The target was the transcription regulator PadR N-terminal domain-containing protein, from bacteria.

Target sequence: MLTLKQDHSELVVLSVLAIGPSYGYAISKDIAARSDGHFKLSPSGMYPLLTKLEKNGLVTTGWEEVKAAGADPDSTGRRRKWYTLSDKGHKQLTKRIEHHRQVQSILDGFVMPSNQSAPESELANG

Starting minibinder sequence: MSEEEKKIEEIKNIAVKFFKKARKDKSKGAIVYYALGLPFASLLFEEALKAGNIEALREFFRLIRQ

Folding the sequences together gives this model.
């Protein structure tokens, strides 16, 4: 398992939320499952990141009470924070993906021998 | 192969795996695989450039083109 930069963790989280709304723990589990264990974002890294994304307007939140019958009497109930990708979040996700494609295209052109490069935009589905 | 070369090779293989998964996935989930590949590609670029291993970068780009 490799240690990765936090800005890439943001991009991965935004991409999961592009599928649909989710909880922080569920986001973490979805990432781990899709990454086949190669990428892990612990709760201690996840929640500050989600707080930052919310403050920046990239995600919106709501609360849902989630309580099992007969829950711990020291708890007034559990609330789980739903995270949803905002319109700004969708636009930012698209912009960041395009930026990365442009960087890859530039590096491809720099390191490959002249006139041997494939078109730089062919990483899209199709 | 040195430990450095083994690390670079492993990172490359992981990045390539995710970009290929992203291309094959026809659902909304494709973007997650692409997003997962980006940090490994970035780490590959960083480690390969530090090591002066330009061939690893060339192989990466060749593999993701098909």
């Amino acid at each position: 398992m490799l240690t990765l930069k936090q800005d890439h963790s943001e991009l991965v989280v935004l991409s999961v939320l592009a599928i649909g709304p989710s909880y922080g723990y569920a986001i973490s589990k979805d990432i781990a499952a899709r990454s086949d264990g190669h990428f892990k974002l612990s709760p201690s890294g996840m929640y500050p990141l989600l707080t930052k994304l919310e403050k920046n307007g990239l995600v919106t939140t709501g609360w849902e009470e989630v309580k099992a019958a007969g829950a711990d009497p020291d708890s007034t109930g559990r609330r789980r924070k739903w995270y949803t990708l905002s319109d700004k979040g969708h636009k930012q996700l698209t912009k960041r993906i395009e930026h990365h494609r442009q960087v890859q295209s530039i590096l491809d052109g720099f390191v490959m021998p002249s006139n041997q490069s494939a078109p730089e935009s062919e990483l899209a589905n199709g | 192969m040195s430990e450095e070369e083994k690390k670079i090779e492993e990172i490359k293989n992981i990045a390539v795996k995710f970009f290929k998964k992203a291309r094959k996935d026809k659902s909304k989930g494709a973007i997650v695989y692409y997003a997962l590949g980006l940090p490994f590609a970035s780490l590959l670029f960083e480690e390969a450039l530090k090591a002066g291993n330009i061939e690893a970068l060339r192989e990466f780009f060749r593999l993701i083109r098909q």

All structures and outcomes described here were predicted by computer, and none was tested experimentally.

In round 1, the predicted affinity conferred by K17T/Y34L exceeded that of the starting design, making this variant the incumbent, the best so far and the basis for further swaps. On binder helix 1, Thr17 gave up lysine's salt bridge to target Asp36 and hydrogen bond to His38. On helix 2, Leu34 kept tyrosine's contact with target Ile97 but no longer reached Arg101 or Leu123. These losses did not explain the gain.

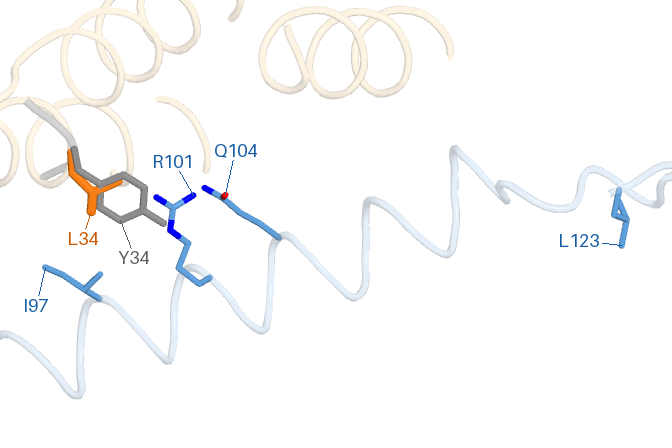
Y34L beside target Ile97, Arg101 and Leu123, with the old side chain gray, the new one orange and target residues blue. These views use one predicted model apiece and draw its polar contacts as dashes; the description keeps to bonds found in a majority of the models.

Once L38V/L57N was introduced in round 2, the design became a weaker predicted binder and was set aside. The shorter Val38 on binder helix 2 still met target Leu11 and His100 but lost Ile97. On helix 3, Asn57 put a polar amide against target Val111, where leucine had been. Either swap could have weakened hydrophobic packing.

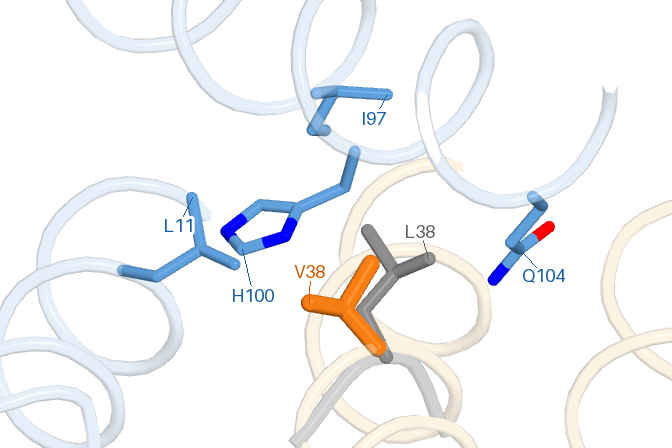
L38V with target Leu11, Ile97, His100 and Gln104.

Round 3 gave reason to expect that V32Y/Y33E made binding far weaker. Val32 on binder helix 2 had nestled among target Ser15, Val16, Ile19 and Arg34; tyrosine lost Ser15 and Val16, perhaps being too bulky to sit as deeply. Binder Glu33 lost the old ring's contact with target Arg34 and formed no steady salt bridge in its place. Binder Ala35 also parted from target Leu11.

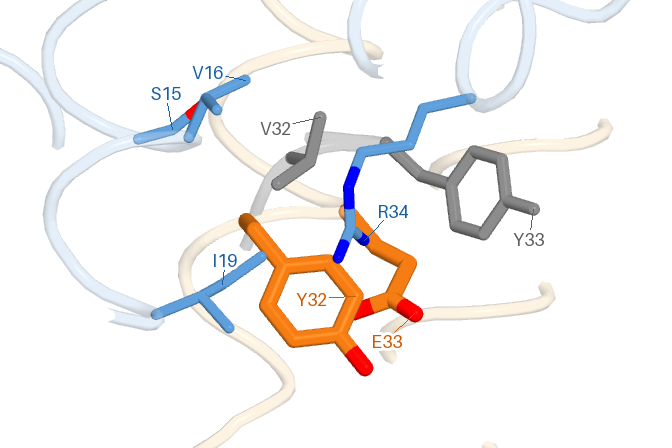
V32Y/Y33E with target Ser15, Val16, Ile19 and Arg34.

I'd call F40R/R58W, in round 4, a heavy loser for predicted binding. Binder Phe40 had rested against target Leu2, Leu4 and His38, while binder Arg58 had touched target Val111 and Met112 and hydrogen-bonded to the Val111 backbone. The variant could not be placed reliably on the target, so its contacts were unknown. A charge among the target's leucines was one plausible problem, and tryptophan's bulk another.

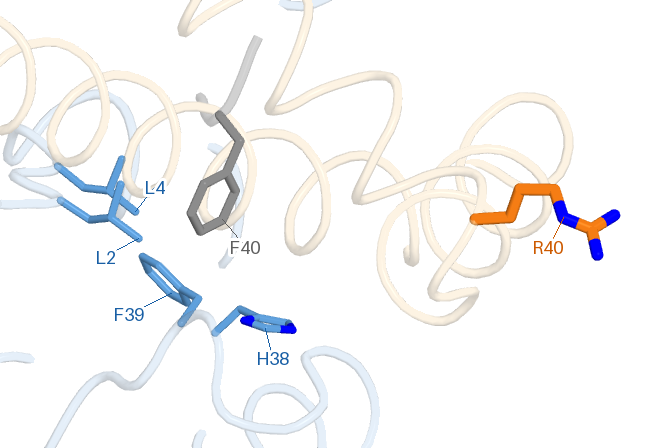
F40R, overlaid on the earlier design's pose, with target Leu2, Leu4, His38 and Phe39.

In round 5, the computed affinity with I11E/F61H trailed the incumbent's. Phe61 on binder helix 3 had spread across target Gln104, Leu107, Asp108, Val111 and Met112; histidine kept only Asp108, to which it hydrogen-bonded. On binder helix 1, Glu11 lost isoleucine's contact with target Leu2. Both swaps removed nonpolar contact, so neither could be blamed alone.

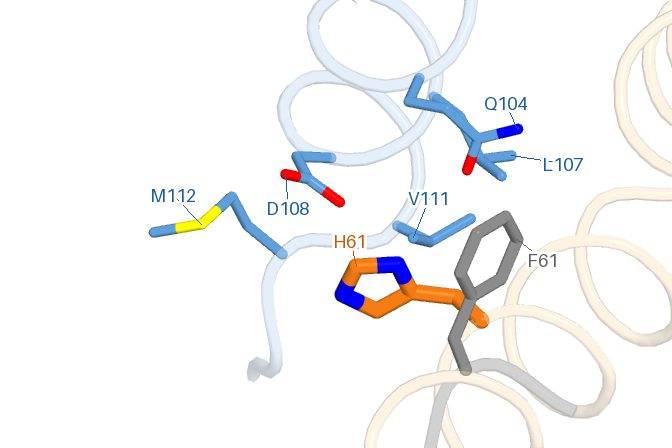
F61H with target Gln104, Leu107, Asp108, Val111 and Met112.

With F18Y/F61D in round 6, modelled binding became neither tighter nor weaker, and the incumbent stayed. Tyr18 on binder helix 1 lost target His38 but hydrogen-bonded to the Ser35 backbone. Binder Asp61 touched target Met112 and sat near the like charge of Asp108. New hydrogen bonds from the backbone of binder Ala35 and Leu36 to target His8 may have helped offset that repulsion.

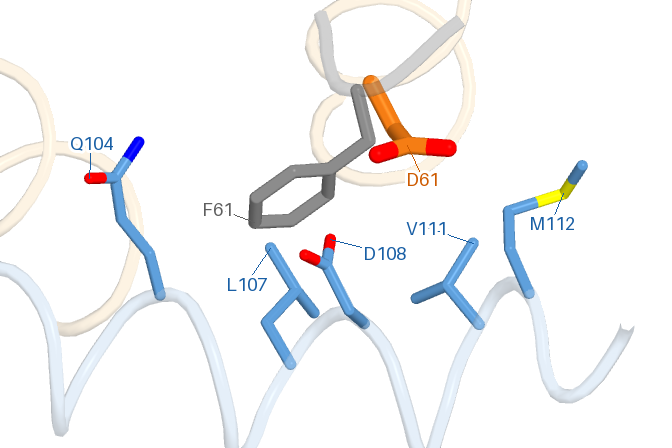
F61D with target Asp108, Met112 and their neighbours.

In round 7, there was reason to expect stronger binding from I11Y/P39A, and both swaps were carried forward. Binder Tyr11 made no lasting contact, and Ala39 kept target His8 while losing Leu4. Further along helix 2, binder Ser42 gained a hydrogen bond to target His8, and binder Glu46 a salt bridge to target Lys5. Proline disrupts helical hydrogen bonding, so its removal may have let the helix settle, though that swap was never isolated.

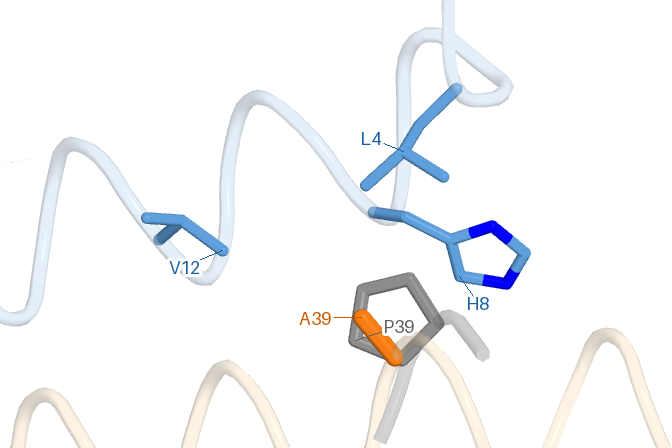
P39A with target Leu4, His8 and Val12.

I'd call round 8's A35I/R65P a loser for predicted binding. Binder Ile35 reached beyond target Leu11 and Val12 to Ser15 and Ile97, but binder Leu38 lost target Leu11 and binder Ser42 lost target His8, as though the added bulk had wedged helix 2 outward. Near the binder's end, Pro65 gave up arginine's salt bridge to target Asp108 and contact with Met112, another possible cause.

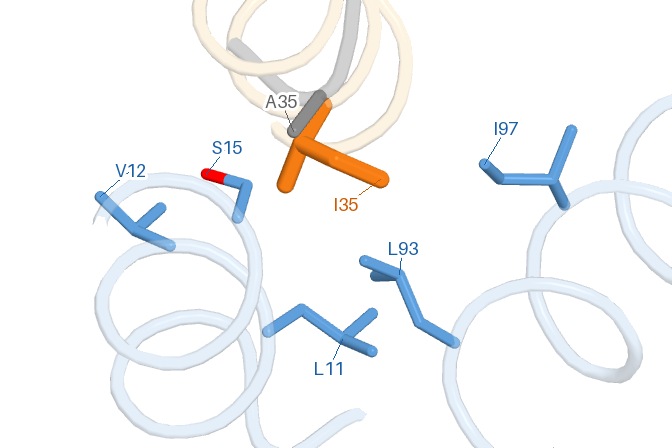
A35I with target Leu11, Val12, Ser15 and Ile97.

The affinity predicted for E46Q/F61E in round 9 fell far below the incumbent's. Binder Gln46 lost the salt bridge to target Lys5. Binder Glu61 surrendered the ring's broad contact and brought negative charge close to target Asp108, which also lost its salt bridge with binder Arg65. Since aspartate at 61 had been tolerated in round 6, the combined losses seemed a likelier explanation than charge alone.

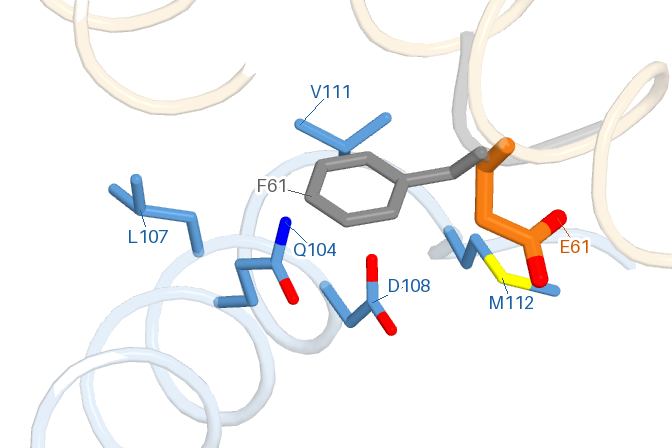
F61E with target Gln104, Leu107, Asp108, Val111 and Met112.

Once F18G/L34F was introduced in round 10, predicted binding stayed about level, and neither swap was kept. Binder Gly18 lost target Ser35 and His38, while binder Phe34 touched target Arg101 as well as Ile97. A salt bridge also appeared between binder Asp25 and target Arg34. The gains and losses may have cancelled, or each may have mattered little.

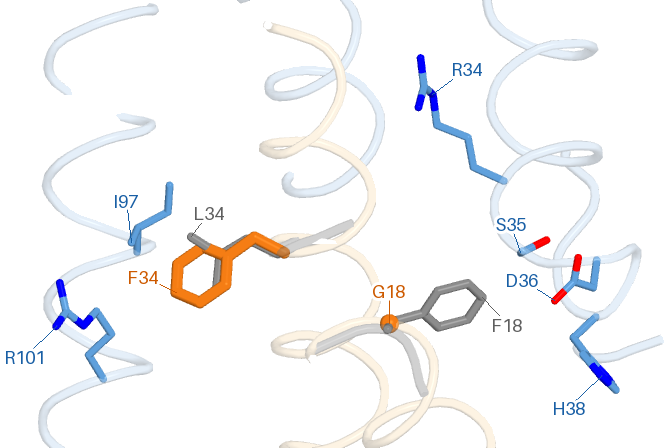
F18G/L34F with target Ser35, His38, Ile97 and Arg101.

Round 11 gave reason to expect that S42G/L43E strengthened binding, and this variant became the incumbent. Binder Gly42 lost serine's hydrogen bond and only grazed target His8. Where binder Leu43 had simply touched that histidine, Glu43 hydrogen-bonded to it and to the target's Lys5 backbone, while also lying against Leu4. Binder Tyr11 now met target Leu2 and hydrogen-bonded to the Thr3 backbone. The carboxylate, a good hydrogen-bond acceptor, plausibly anchored the target's N-terminal stretch, though glycine's share was unknown.

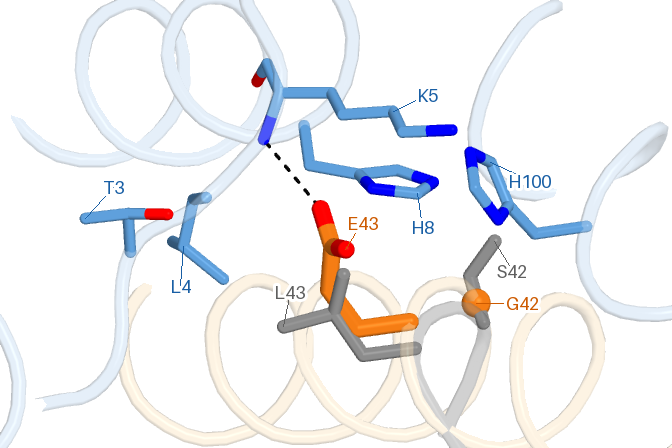
S42G/L43E with target Thr3, Leu4, Lys5 and His8.

I'd call L38F/F61N, in round 12, neutral for modelled binding, so the incumbent stood. Binder Phe38 traded target Leu11 for Arg101 while keeping Ile97 and His100. Binder Asn61 hydrogen-bonded to target Asp108 and touched Met112, but lost Gln104, Leu107 and Val111. For all its reach, the ring at 61 appeared replaceable in this setting.

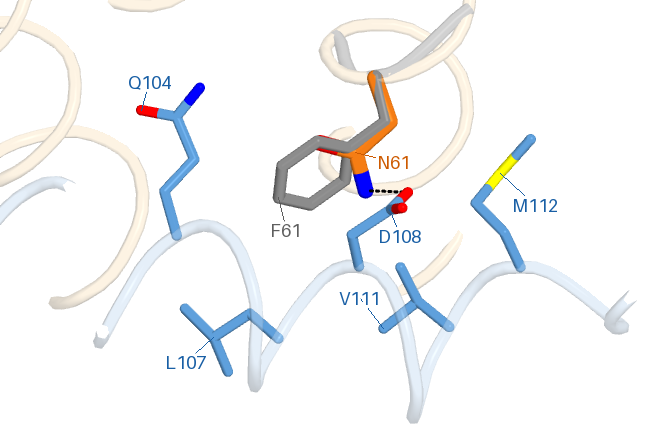
F61N with target Gln104, Leu107, Asp108, Val111 and Met112.

In round 13, the computed affinity with L38M/L49R roughly equalled the incumbent's, and the pair was dropped. Binder Met38, still hydrophobic, kept target Ile97 and His100 but not Leu11. Binder Leu49 had only brushed target Leu107, so probably little was lost when arginine found no stable partner there.

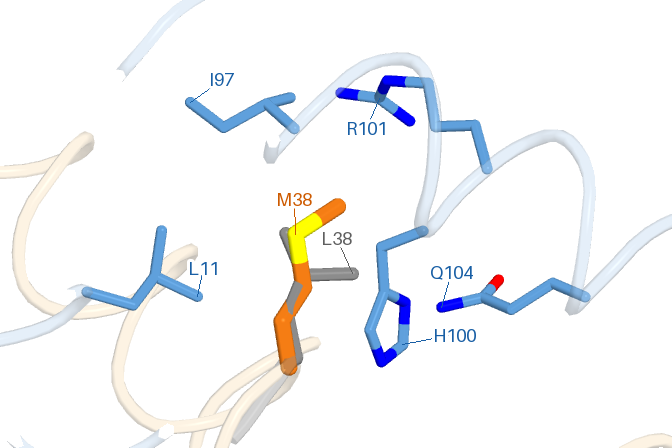
L38M with target Leu11, Ile97 and His100.

With Y11T/F40T in round 14, the design became neither a tighter nor a weaker predicted binder and was not adopted. Binder Thr11 lost the hydrogen bond to target Thr3 and scarcely reached Leu2. Binder Thr40 touched target Leu2 instead of Leu4, His38 and Phe39. This suggested that round 4's result involved more than removing the ring at 40.

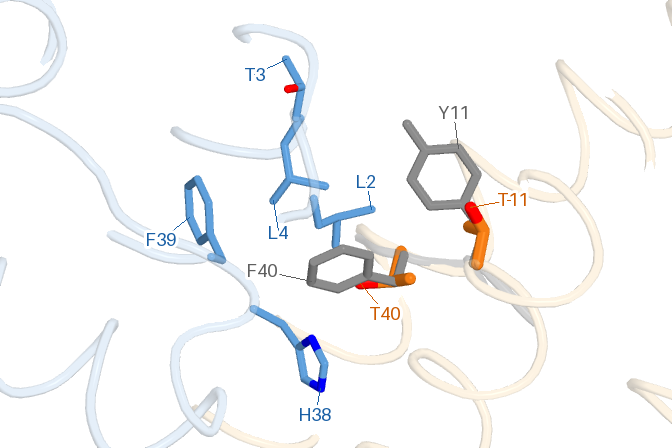
Y11T/F40T with target Leu2, Thr3, Leu4, His38 and Phe39.

In round 15, there was reason to expect that L34T/R58L left binding about the same, and the incumbent remained. Binder Thr34 lost target Ile97 and just skimmed Arg101. Binder Leu58 stayed against target Val111 and Met112 without arginine's hydrogen bond, suggesting that an aliphatic chain was enough for this nonpolar patch.

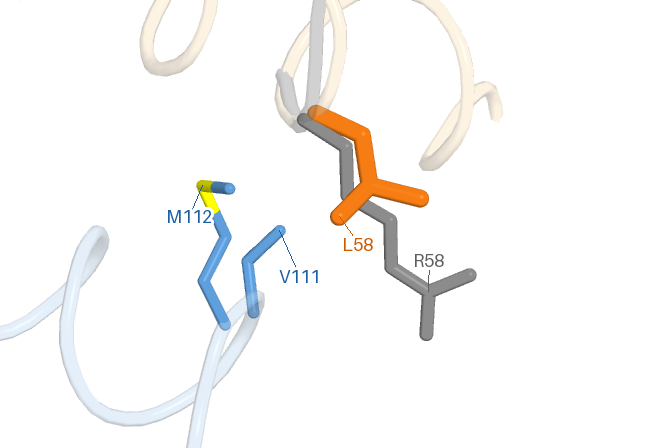
R58L with target Val111 and Met112.

I'd call round 16's A39Y/E46L a loser for predicted binding by a wide margin. Binder Tyr39 reached target Lys5, His8 and Phe39 but lost Leu4, as did binder Phe40, while binder Tyr11 lost target Leu2 and Thr3. The large ring may have pushed the target's N-terminal loop aside. Binder Leu46 also gave up the salt bridge to target Lys5.

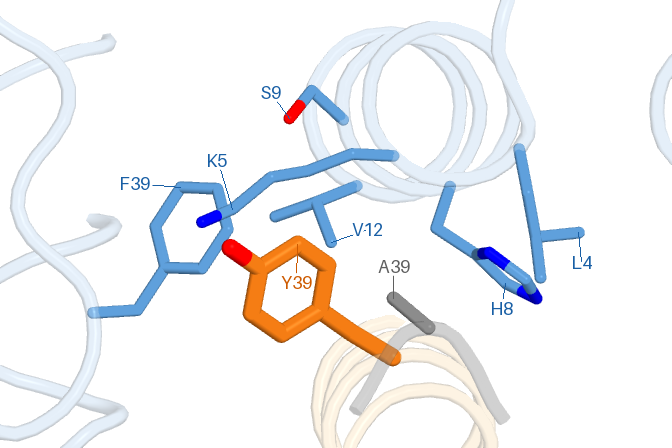
A39Y with target Leu4, Lys5, His8 and Phe39.

In round 17, the predicted affinity conferred by L38I/E46V about matched the incumbent's, and neither swap was kept. Binder Ile38 preserved leucine's contacts with target Leu11, Ile97 and His100. Binder Val46 lost the salt bridge and hardly met target Lys5. That bridge thus looked dispensable here, making Tyr39 the likelier culprit in round 16.

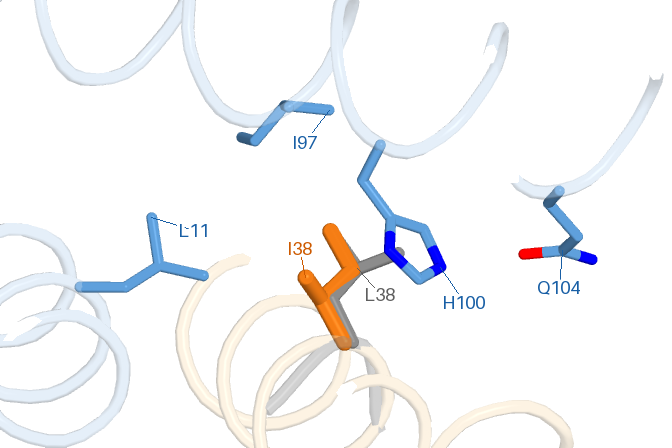
L38I with target Leu11, Ile97, His100 and Gln104.

The best design overall was the incumbent from round 11, carrying I11Y/K17T/Y34L/P39A/S42G/L43E. It was predicted to bind far better than the start, with a confidently modelled interface.

Final sequence: MSEEEKKIEEYKNIAVTFFKKARKDKSKGAIVYLALGLAFAGELFEEALKAGNIEALREFFRLIRQ

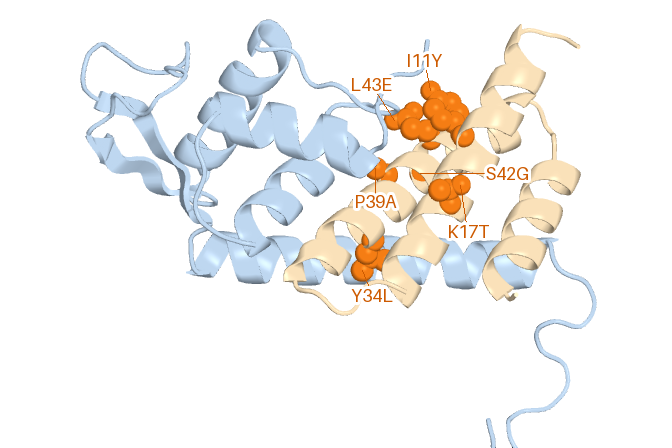
The whole final complex, with the target pale blue, the binder pale orange and side chains that differ from the start as orange spheres.

Because swaps always came in pairs, the lessons for single positions remained inferences. The predictions favored a binder whose helix 2 laid a compact hydrophobic face, made of Ile31, Val32, Ala35, Leu36 and Leu38, against target Leu11, Val12, Ser15, Val16, Ile19, Ile97 and His100. They favored valine at 32, alanine at 35 and 39, and tyrosine at 33 beside target Arg34. Position 38 accepted leucine, isoleucine, methionine or phenylalanine, and 34 was permissive.

Toward the target's N-terminus, they favored binder Glu43, alongside Gly42, hydrogen-bonding to target His8 and the Lys5 backbone. On binder helix 3, they favored nonpolar contact with target Val111 from positions 57 and 58, and Arg65 paired with target Asp108. Binder Phe61 was never bettered, although some replacements were tolerated, as were replacements of the binder's Tyr11, Phe18, Phe40 and Glu46.

The changes to avoid, on these predictions, were bulky side chains at binder positions 32, 35 and 39, arginine at 40 together with tryptophan at 58, and combinations that stripped away both the packing and the salt bridge at target Asp108.